# Comparing minibinder variants against a HAD hydrolase domain protein

The target is a HAD hydrolase domain protein from Gammaproteobacteria: MHAISTILFDLGGVLLELDGLPIKDSWVDDPIPAEQNWLAWLRSPTVKEFETGQISEEEFVAGVVREFNLKIDEQMFREAFIRWPKSLFTGAAGLLEQLKPQYNLAFFSNTNRLHLPRLLHDLNLASYFNHTYASCEIGLFKPDVESFIYVANDMQVAPEHVLFIDDNQINVEGAVAAGMQGKRAVGLDEVKAVLAEFGLL

The starting design is a 77-residue minibinder: MSEAEGKAEKMREQRKAFREAFLAEVREIVREQGYETKEQREVMDLLQAAIDDPDGELPRDKMIDVFEVLERPDPPD

Computed backbone of the complex, before any changes:
């Protein structure tokens, strides 16, 4: 096991709280259980096309309203979606400030151009990190091995000195295949446990 | 039975029914391919446990795992 100099974080579910379900119950006539809400979102061809850059922001918003038969209009959905990244988990800012004097901190998020200004400006996340990586900016996506190689090269760090933390095991596997150290964590308590395991707290 | 209790019971039954449908879908994929992956076994175990405890929720990270097994493209090799 190599000494860690750089900690690379996912955002959603790791450091960042989302504002509830992707499609709110109040937006539809017949709400469904949360797990099916998530599965429907993940299976959405509109969402997939947007996340892969195949449709515009306007086409995405209109497509979601139509696909999910939303009771709210396109502008209302757009505004809610932009604010869906809600806030850092309580304690996350303090954790990042504690780590920053000793480690290079970075995030790597699969995200889109509606969310990125929210993340960088409204939530001021850039202030906590030495490096920030968004799939929509670099054109490379987790779990692809080349995305992790790109990020390590851009940070000018050998992958084996990077600890990658993500709540999606497939992304962790991609980072490990790129030569990084990786561990799955869901929520801030698990993030702290991983950091302690690696001797970084 | 109160209105609130009736809604809770309906939602519990919907969760169970969906979990049973997801499990059946994974089992069909496994049957068609003729073997099971570690990820498929873990998701089937997760879904079976969730069927047995329908009041428990499946959080986002678990639903990502389920999605990946259900929507996985053909194996690369």
């Amino acid at each position: 096991m190599h000494a860690i100099s750089t900690i690379l974080f996912d955002l959603g579910g790791v450091l960042l709280e989302l504002d509830g379900l992707p499609i709110k119950d109040s937006w539809v006539d017949d709400p469904i259980p949360a797990e099916q809400n998530w599965l429907a979102w993940l299976r959405s061809p509109t969402v997939k096309e947007f996340e892969t850059g195949q449709i515009s922001e306007e086409e995405f918003v209109a497509g979601v309203v139509r696909e999910f038969n939303l009771k709210i209009d396109e502008q209302m959905f757009r505004e809610a979606f932009i604010r869906w990244p809600k806030s850092l988990f309580t304690g996350a800012a303090g954790l990042l400030e504690q780590l920053k004097p000793q480690y290079n901190l970075a995030f790597f998020s699969n995200t889109n151009r509606l969310h990125l200004p929210r993340l960088l400006h409204d939530l001021n996340l850039a202030s906590y990190f030495n490096h920030t990586y968004a799939s929509c900016e670099i054109g490379l996506f987790k779990p692809d091995v080349e995305s992790f190689i790109y990020v390590a090269n851009d940070m000018q760090v050998a992958p084996e000195h990077v600890l990658f933390i993500d709540d999606n095991q497939i992304n962790v596997e991609g980072a490990v295949a790129a030569g990084m150290q990786g561990k799955r964590a869901v929520g801030l308590d698990e993030v702290k446990a991983v950091l302690a395991e690696f001797g970084l707290l | 039975m109160s209105e609130a209790e009736g809604k809770a019971e309906k939602m519990r039954e919907q969760r169970k029914a969906f979990r049973e449908a997801f499990l059946a879908e994974v089992r069909e994929i496994v049957r068609e391919q003729g073997y099971e992956t570690k990820e498929q076994r873990e998701v089937m175990d997760l879904l079976q446990a969730a069927i047995d405890d329908p009041d428990g929720e499946l959080p986002r990270d678990k639903m990502i795992d389920v999605f990946e097994v259900l929507e996985r493209p053909d194996p690369p090799d």

Every structure and binding outcome here comes from prediction, and none has been measured.

Variant 1 puts alanine in place of Leu70, a residue in the binder's third helix that rests against the target's Leu39. Here's the deal with this variant: it is predicted to bind far worse than the starting design, which remains the incumbent, or best design so far. The binder cannot be placed on the target with confidence, so there are no new contacts to read. Alanine is probably too short to cover Leu39, leaving a gap in the hydrophobic packing.

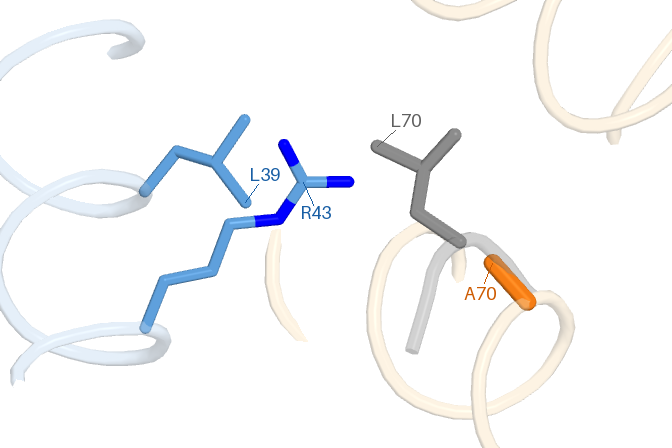
Alanine in place of binder Leu70, with the old side chain in gray, the new one in orange and target Leu39 and Arg43 in blue. The close-ups each come from a single predicted structure, whose polar contacts are dashed; some don't hold up in repeat predictions, and the text doesn't count them.

Variant 2 has glutamate in place of Arg19, which reaches from the binder's first helix to form a salt bridge with target Glu35. Predicted affinity following this edit turns out far lower, and the incumbent stays. No reliable binding arrangement emerges. The edit both removes a salt bridge and sets one negative charge beside another, and that repulsion is a likely cause of the drop.

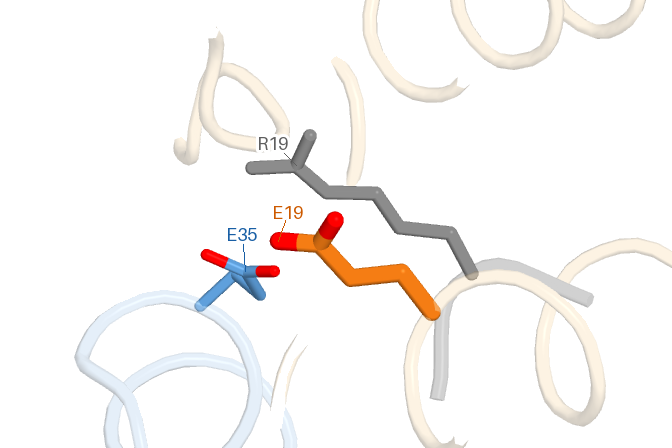
Glutamate in place of binder Arg19, overlaid on the incumbent's pose beside target Glu35.

Variant 3 places arginine at the binder's Phe18, whose ring lies against target Pro33 and Gln36 from the first helix. This variant is expected to lose much of its affinity, so the edit is dropped. Again, the modelled complex is too uncertain to interpret. A flat aromatic ring packs well against proline, and a flexible, charged arginine is presumably a poor substitute in a spot partly shielded from water.

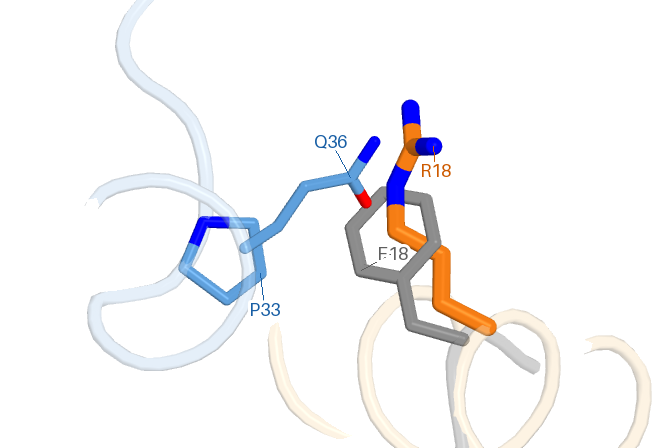
Arginine in place of binder Phe18, overlaid on the incumbent's pose with target Pro33 and Gln36.

Variant 4 puts arginine in place of Glu39, in the binder's second helix, where the glutamate sits near target Glu173. Introduced into the binder, this edit gives a greatly improved predicted affinity, and the variant becomes the incumbent. The new arginine forms a salt bridge with Glu173 and leans on target Ile170. Elsewhere, hydrogen bonds appear between the backbone of binder Leu58 and target Glu35, and between binder Glu68 and target Asn168, while binder Asp61 loses its salt bridge to target Arg184. Turning repulsion into attraction is the likeliest explanation, with arginine's long hydrocarbon stem adding some packing.

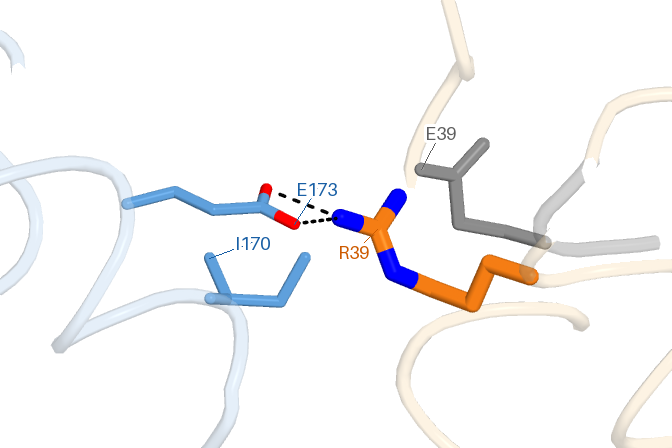
Arginine in place of binder Glu39, with target Ile170 and Glu173.

Variant 5 has proline in place of Glu57, a binder loop residue that only grazes target Ala34 and Glu35. Its modelled grip on the target loosens, and the incumbent keeps its glutamate. The proline does settle against Ala34, but binder Ile64 loses contact with target Asn168. Because proline restricts the backbone, it may reshape the loop and nudge the following helix out of position.

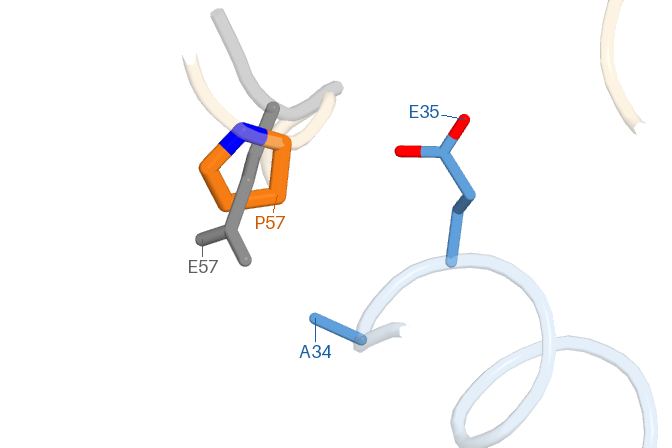
Proline in place of binder Glu57, with target Ala34 and Glu35.

Variant 6 puts tryptophan in place of Asp61, in the binder's third helix. The aspartate touches target Val186 and shares a backbone hydrogen bond with target Arg184. The prediction is that this variant binds about the same, so the incumbent stands. Tryptophan lies against both target residues, but the hydrogen bond is no longer seen, and the added packing may simply offset that loss.

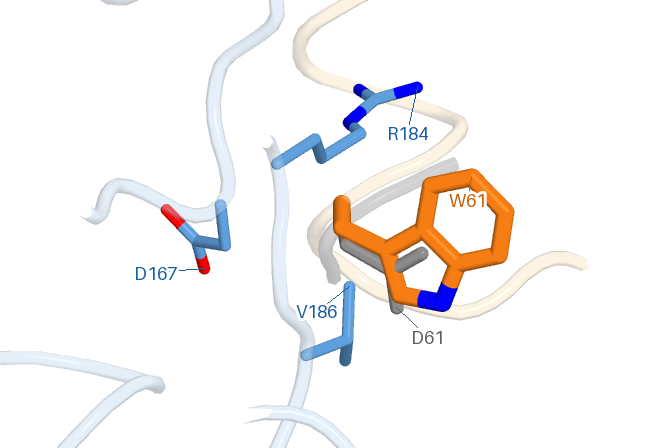
Tryptophan in place of binder Asp61, with target Asp167, Arg184 and Val186.

Variant 7 has methionine in place of Phe67, which extends from the binder's third helix across Leu39, Leu42 and Arg43 on a target helix. Computed affinity after the edit comes out far lower, and phenylalanine stays. Methionine still reaches both leucines but loses Arg43, and a new contact between binder Arg72 and target Ile170 does not compensate. Both side chains are hydrophobic, which suggests that this patch needs the breadth and rigidity of the ring.

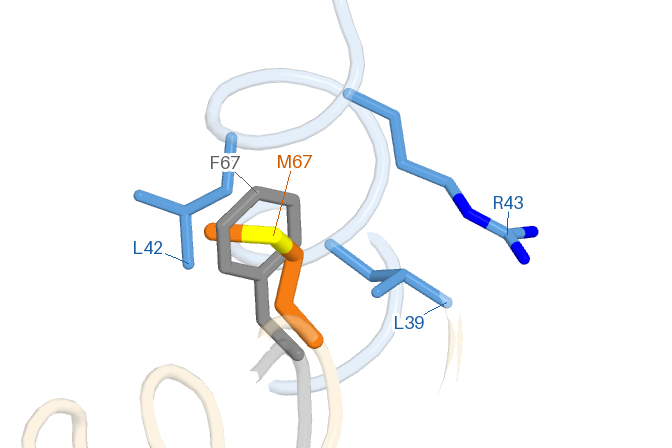
Methionine in place of binder Phe67, with target Leu39, Leu42 and Arg43.

Variant 8 puts valine in place of Phe22, a residue in the binder's first helix that also presses on target Leu39. The variant is predicted to gain affinity and becomes the incumbent, now carrying Arg39 and Val22. Valine itself hardly reaches Leu39, but binder Leu70 picks up a contact with target Arg43, and binder Arg72 with target Pro143. One plausible reading is that the bulky ring crowds this area, and a smaller side chain lets the third helix seat better.

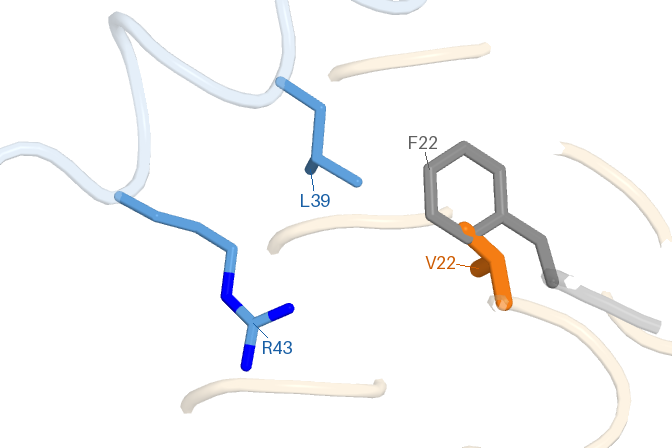
Valine in place of binder Phe22, with target Leu39 and Arg43.

Variant 9 has tyrosine in place of Arg72, which lies in the loop after the binder's third helix and touches target Pro143. With this edit in the binder, predicted affinity is conserved, and the incumbent is unchanged. The tyrosine finds no lasting contact with the target. Since giving up Pro143 costs so little, that contact is probably peripheral.

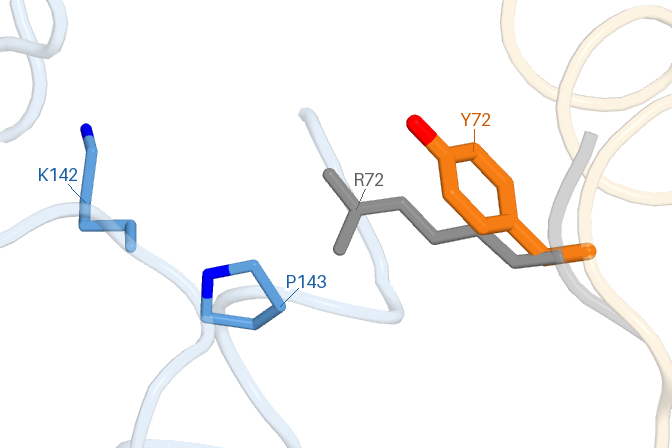
Tyrosine in place of binder Arg72, with target Lys142 and Pro143.

Variant 10 puts phenylalanine in place of Arg19, the binder's first-helix salt-bridge partner for target Glu35. The predicted grip tightens, and Phe19 joins Arg39 and Val22 in a new incumbent. The ring rests on Glu35, while binder Leu58 stops packing against that residue but keeps its backbone hydrogen bond. Exposed salt bridges compete with water, so covering the carbon atoms of the glutamate may be worth more than pairing with its charge. This also suggests that the drop in variant 2 owes more to the added negative charge than to the missing arginine.

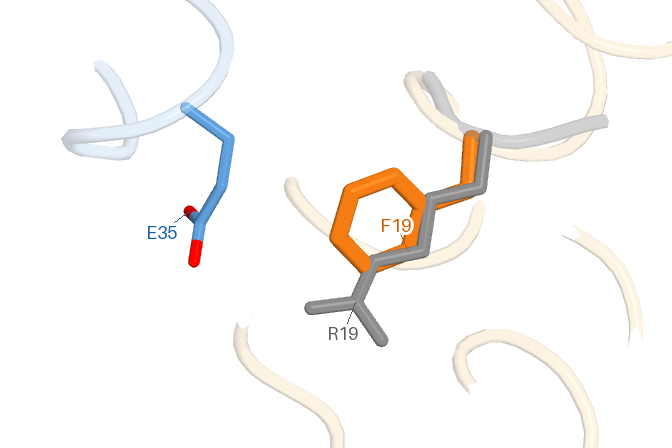
Phenylalanine in place of binder Arg19, with target Glu35.

Variant 11 has threonine in place of Lys62, whose positive charge sits on the binder's third helix near that of target Arg184. Here the call is about the same predicted binding, so the edit is not kept. Threonine makes no consistent contact with the target, though binder Val66 now meets target Leu39. A flexible lysine can probably turn toward water, which would leave little repulsion to relieve.

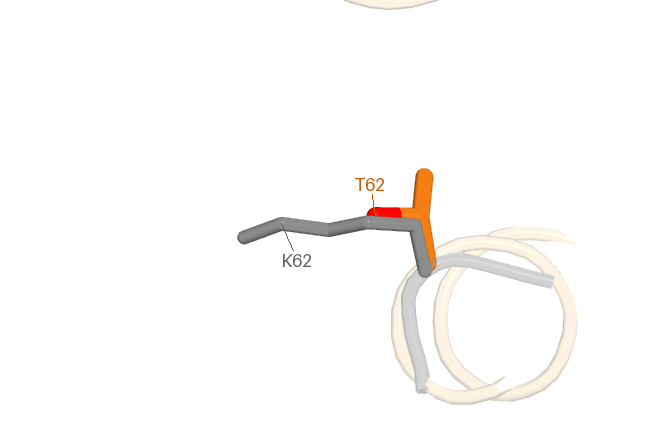
Threonine in place of binder Lys62, with no target residue near enough to be drawn.

Variant 12 puts serine in place of Asp61, returning to the binder's third-helix contact with target Arg184 and Val186. Predicted affinity following the edit is essentially unchanged, and the incumbent holds. Serine preserves both the backbone hydrogen bond to Arg184 and the contact with Val186. Farther away, binder Arg15 forms a salt bridge with target Glu35, binder Leu58 packs against that glutamate again, and binder Val22 reaches target Leu39, all without evident benefit. With aspartate, tryptophan and serine faring alike, the side chain here seems to matter little.

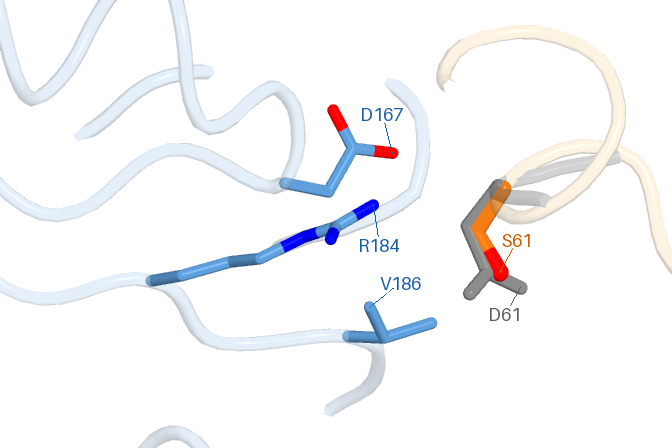
Serine in place of binder Asp61, with target Asp167, Arg184 and Val186.

Variant 13 has lysine in place of Glu57, the binder loop residue that now just brushes target Glu35. This variant is expected to keep the affinity of the incumbent, and does not replace it. Lysine likewise only skims Glu35, forming no salt bridge, while binder Ile64 gains a contact with target Leu42. Tolerance of a charge reversal supports the idea that proline's cost at this position comes from the backbone.

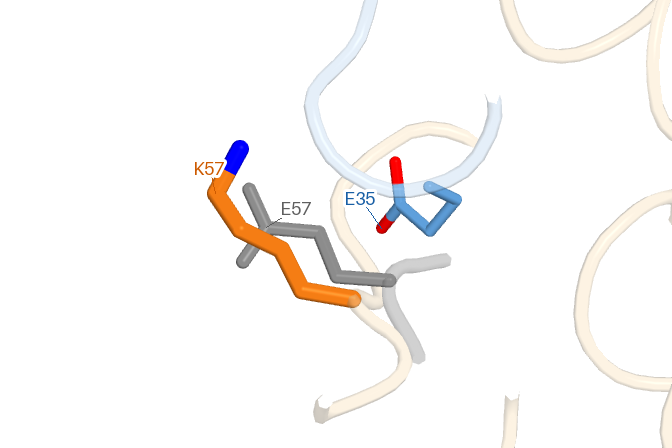
Lysine in place of binder Glu57, with target Glu35.

Variant 14 puts alanine in place of Asp65, which forms a salt bridge from the binder's third helix to target Arg184. Once introduced, the edit leaves computed affinity about where it was, and it is not carried forward. Alanine has no stable contact with the target, but binder Asp61 trades its backbone hydrogen bond to Arg184 for a salt bridge, and binder Ile64 meets target Leu42. The neighboring aspartate may be covering for the missing one.

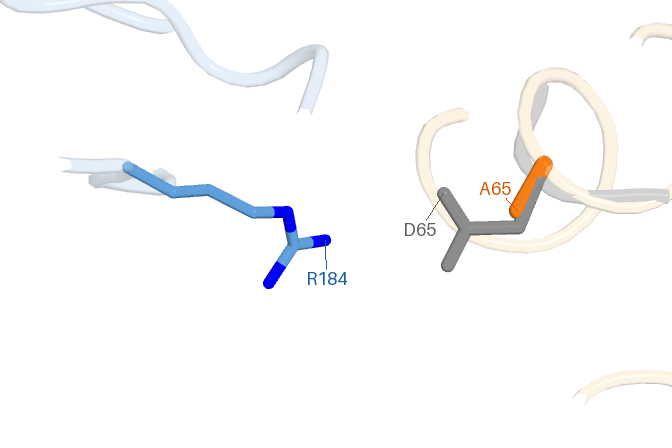
Alanine in place of binder Asp65, with target Arg184.

Variant 15 has valine in place of Met11, which lies in the binder's first helix against the target loop residues Ile32 and Pro33. The modelled grip neither tightens nor loosens appreciably, so methionine stays. The shorter valine loses Ile32 and makes only glancing contact with Pro33. Packing at this end of the helix apparently contributes little.

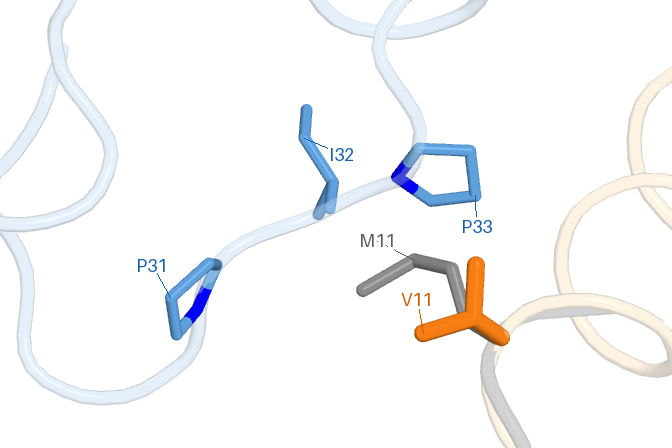
Valine in place of binder Met11, with target Pro31, Ile32 and Pro33.

The best design overall is variant 10, with phenylalanine in place of Arg19, valine in place of Phe22 and arginine in place of Glu39. It has a confidently modelled interface and is predicted to bind far better than the start.

Its sequence is: MSEAEGKAEKMREQRKAFFEAVLAEVREIVREQGYETKRQREVMDLLQAAIDDPDGELPRDKMIDVFEVLERPDPPD

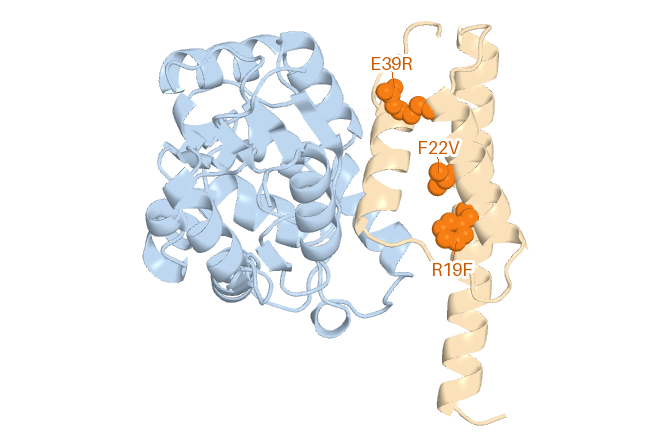
The whole final complex, with the target in pale blue, the binder in pale orange and the side chains that differ from the start as orange spheres.

Against this target, the predictions favor well-fitted hydrophobic cover for the stretch from Pro33 to Arg43. Binder Phe18, Phe67 and Leu70 appear to carry the interface, so keep aromatic rings at the first two and a full-sized aliphatic side chain at the third. Fit seems to count for more than bulk: phenylalanine is preferred to arginine at binder position 19, but valine is preferred to phenylalanine at position 22. The clearest charge to add is an arginine at binder position 39, facing target Glu173.

The predictions disfavor acidic side chains at binder positions 19 and 39, arginine at 18, methionine at 67, alanine at 70 and proline at 57. Binder positions 11, 61, 62, 65 and 72 tolerate the edits tried, as does 57 with lysine, though each was tried singly and their combined effect is unknown.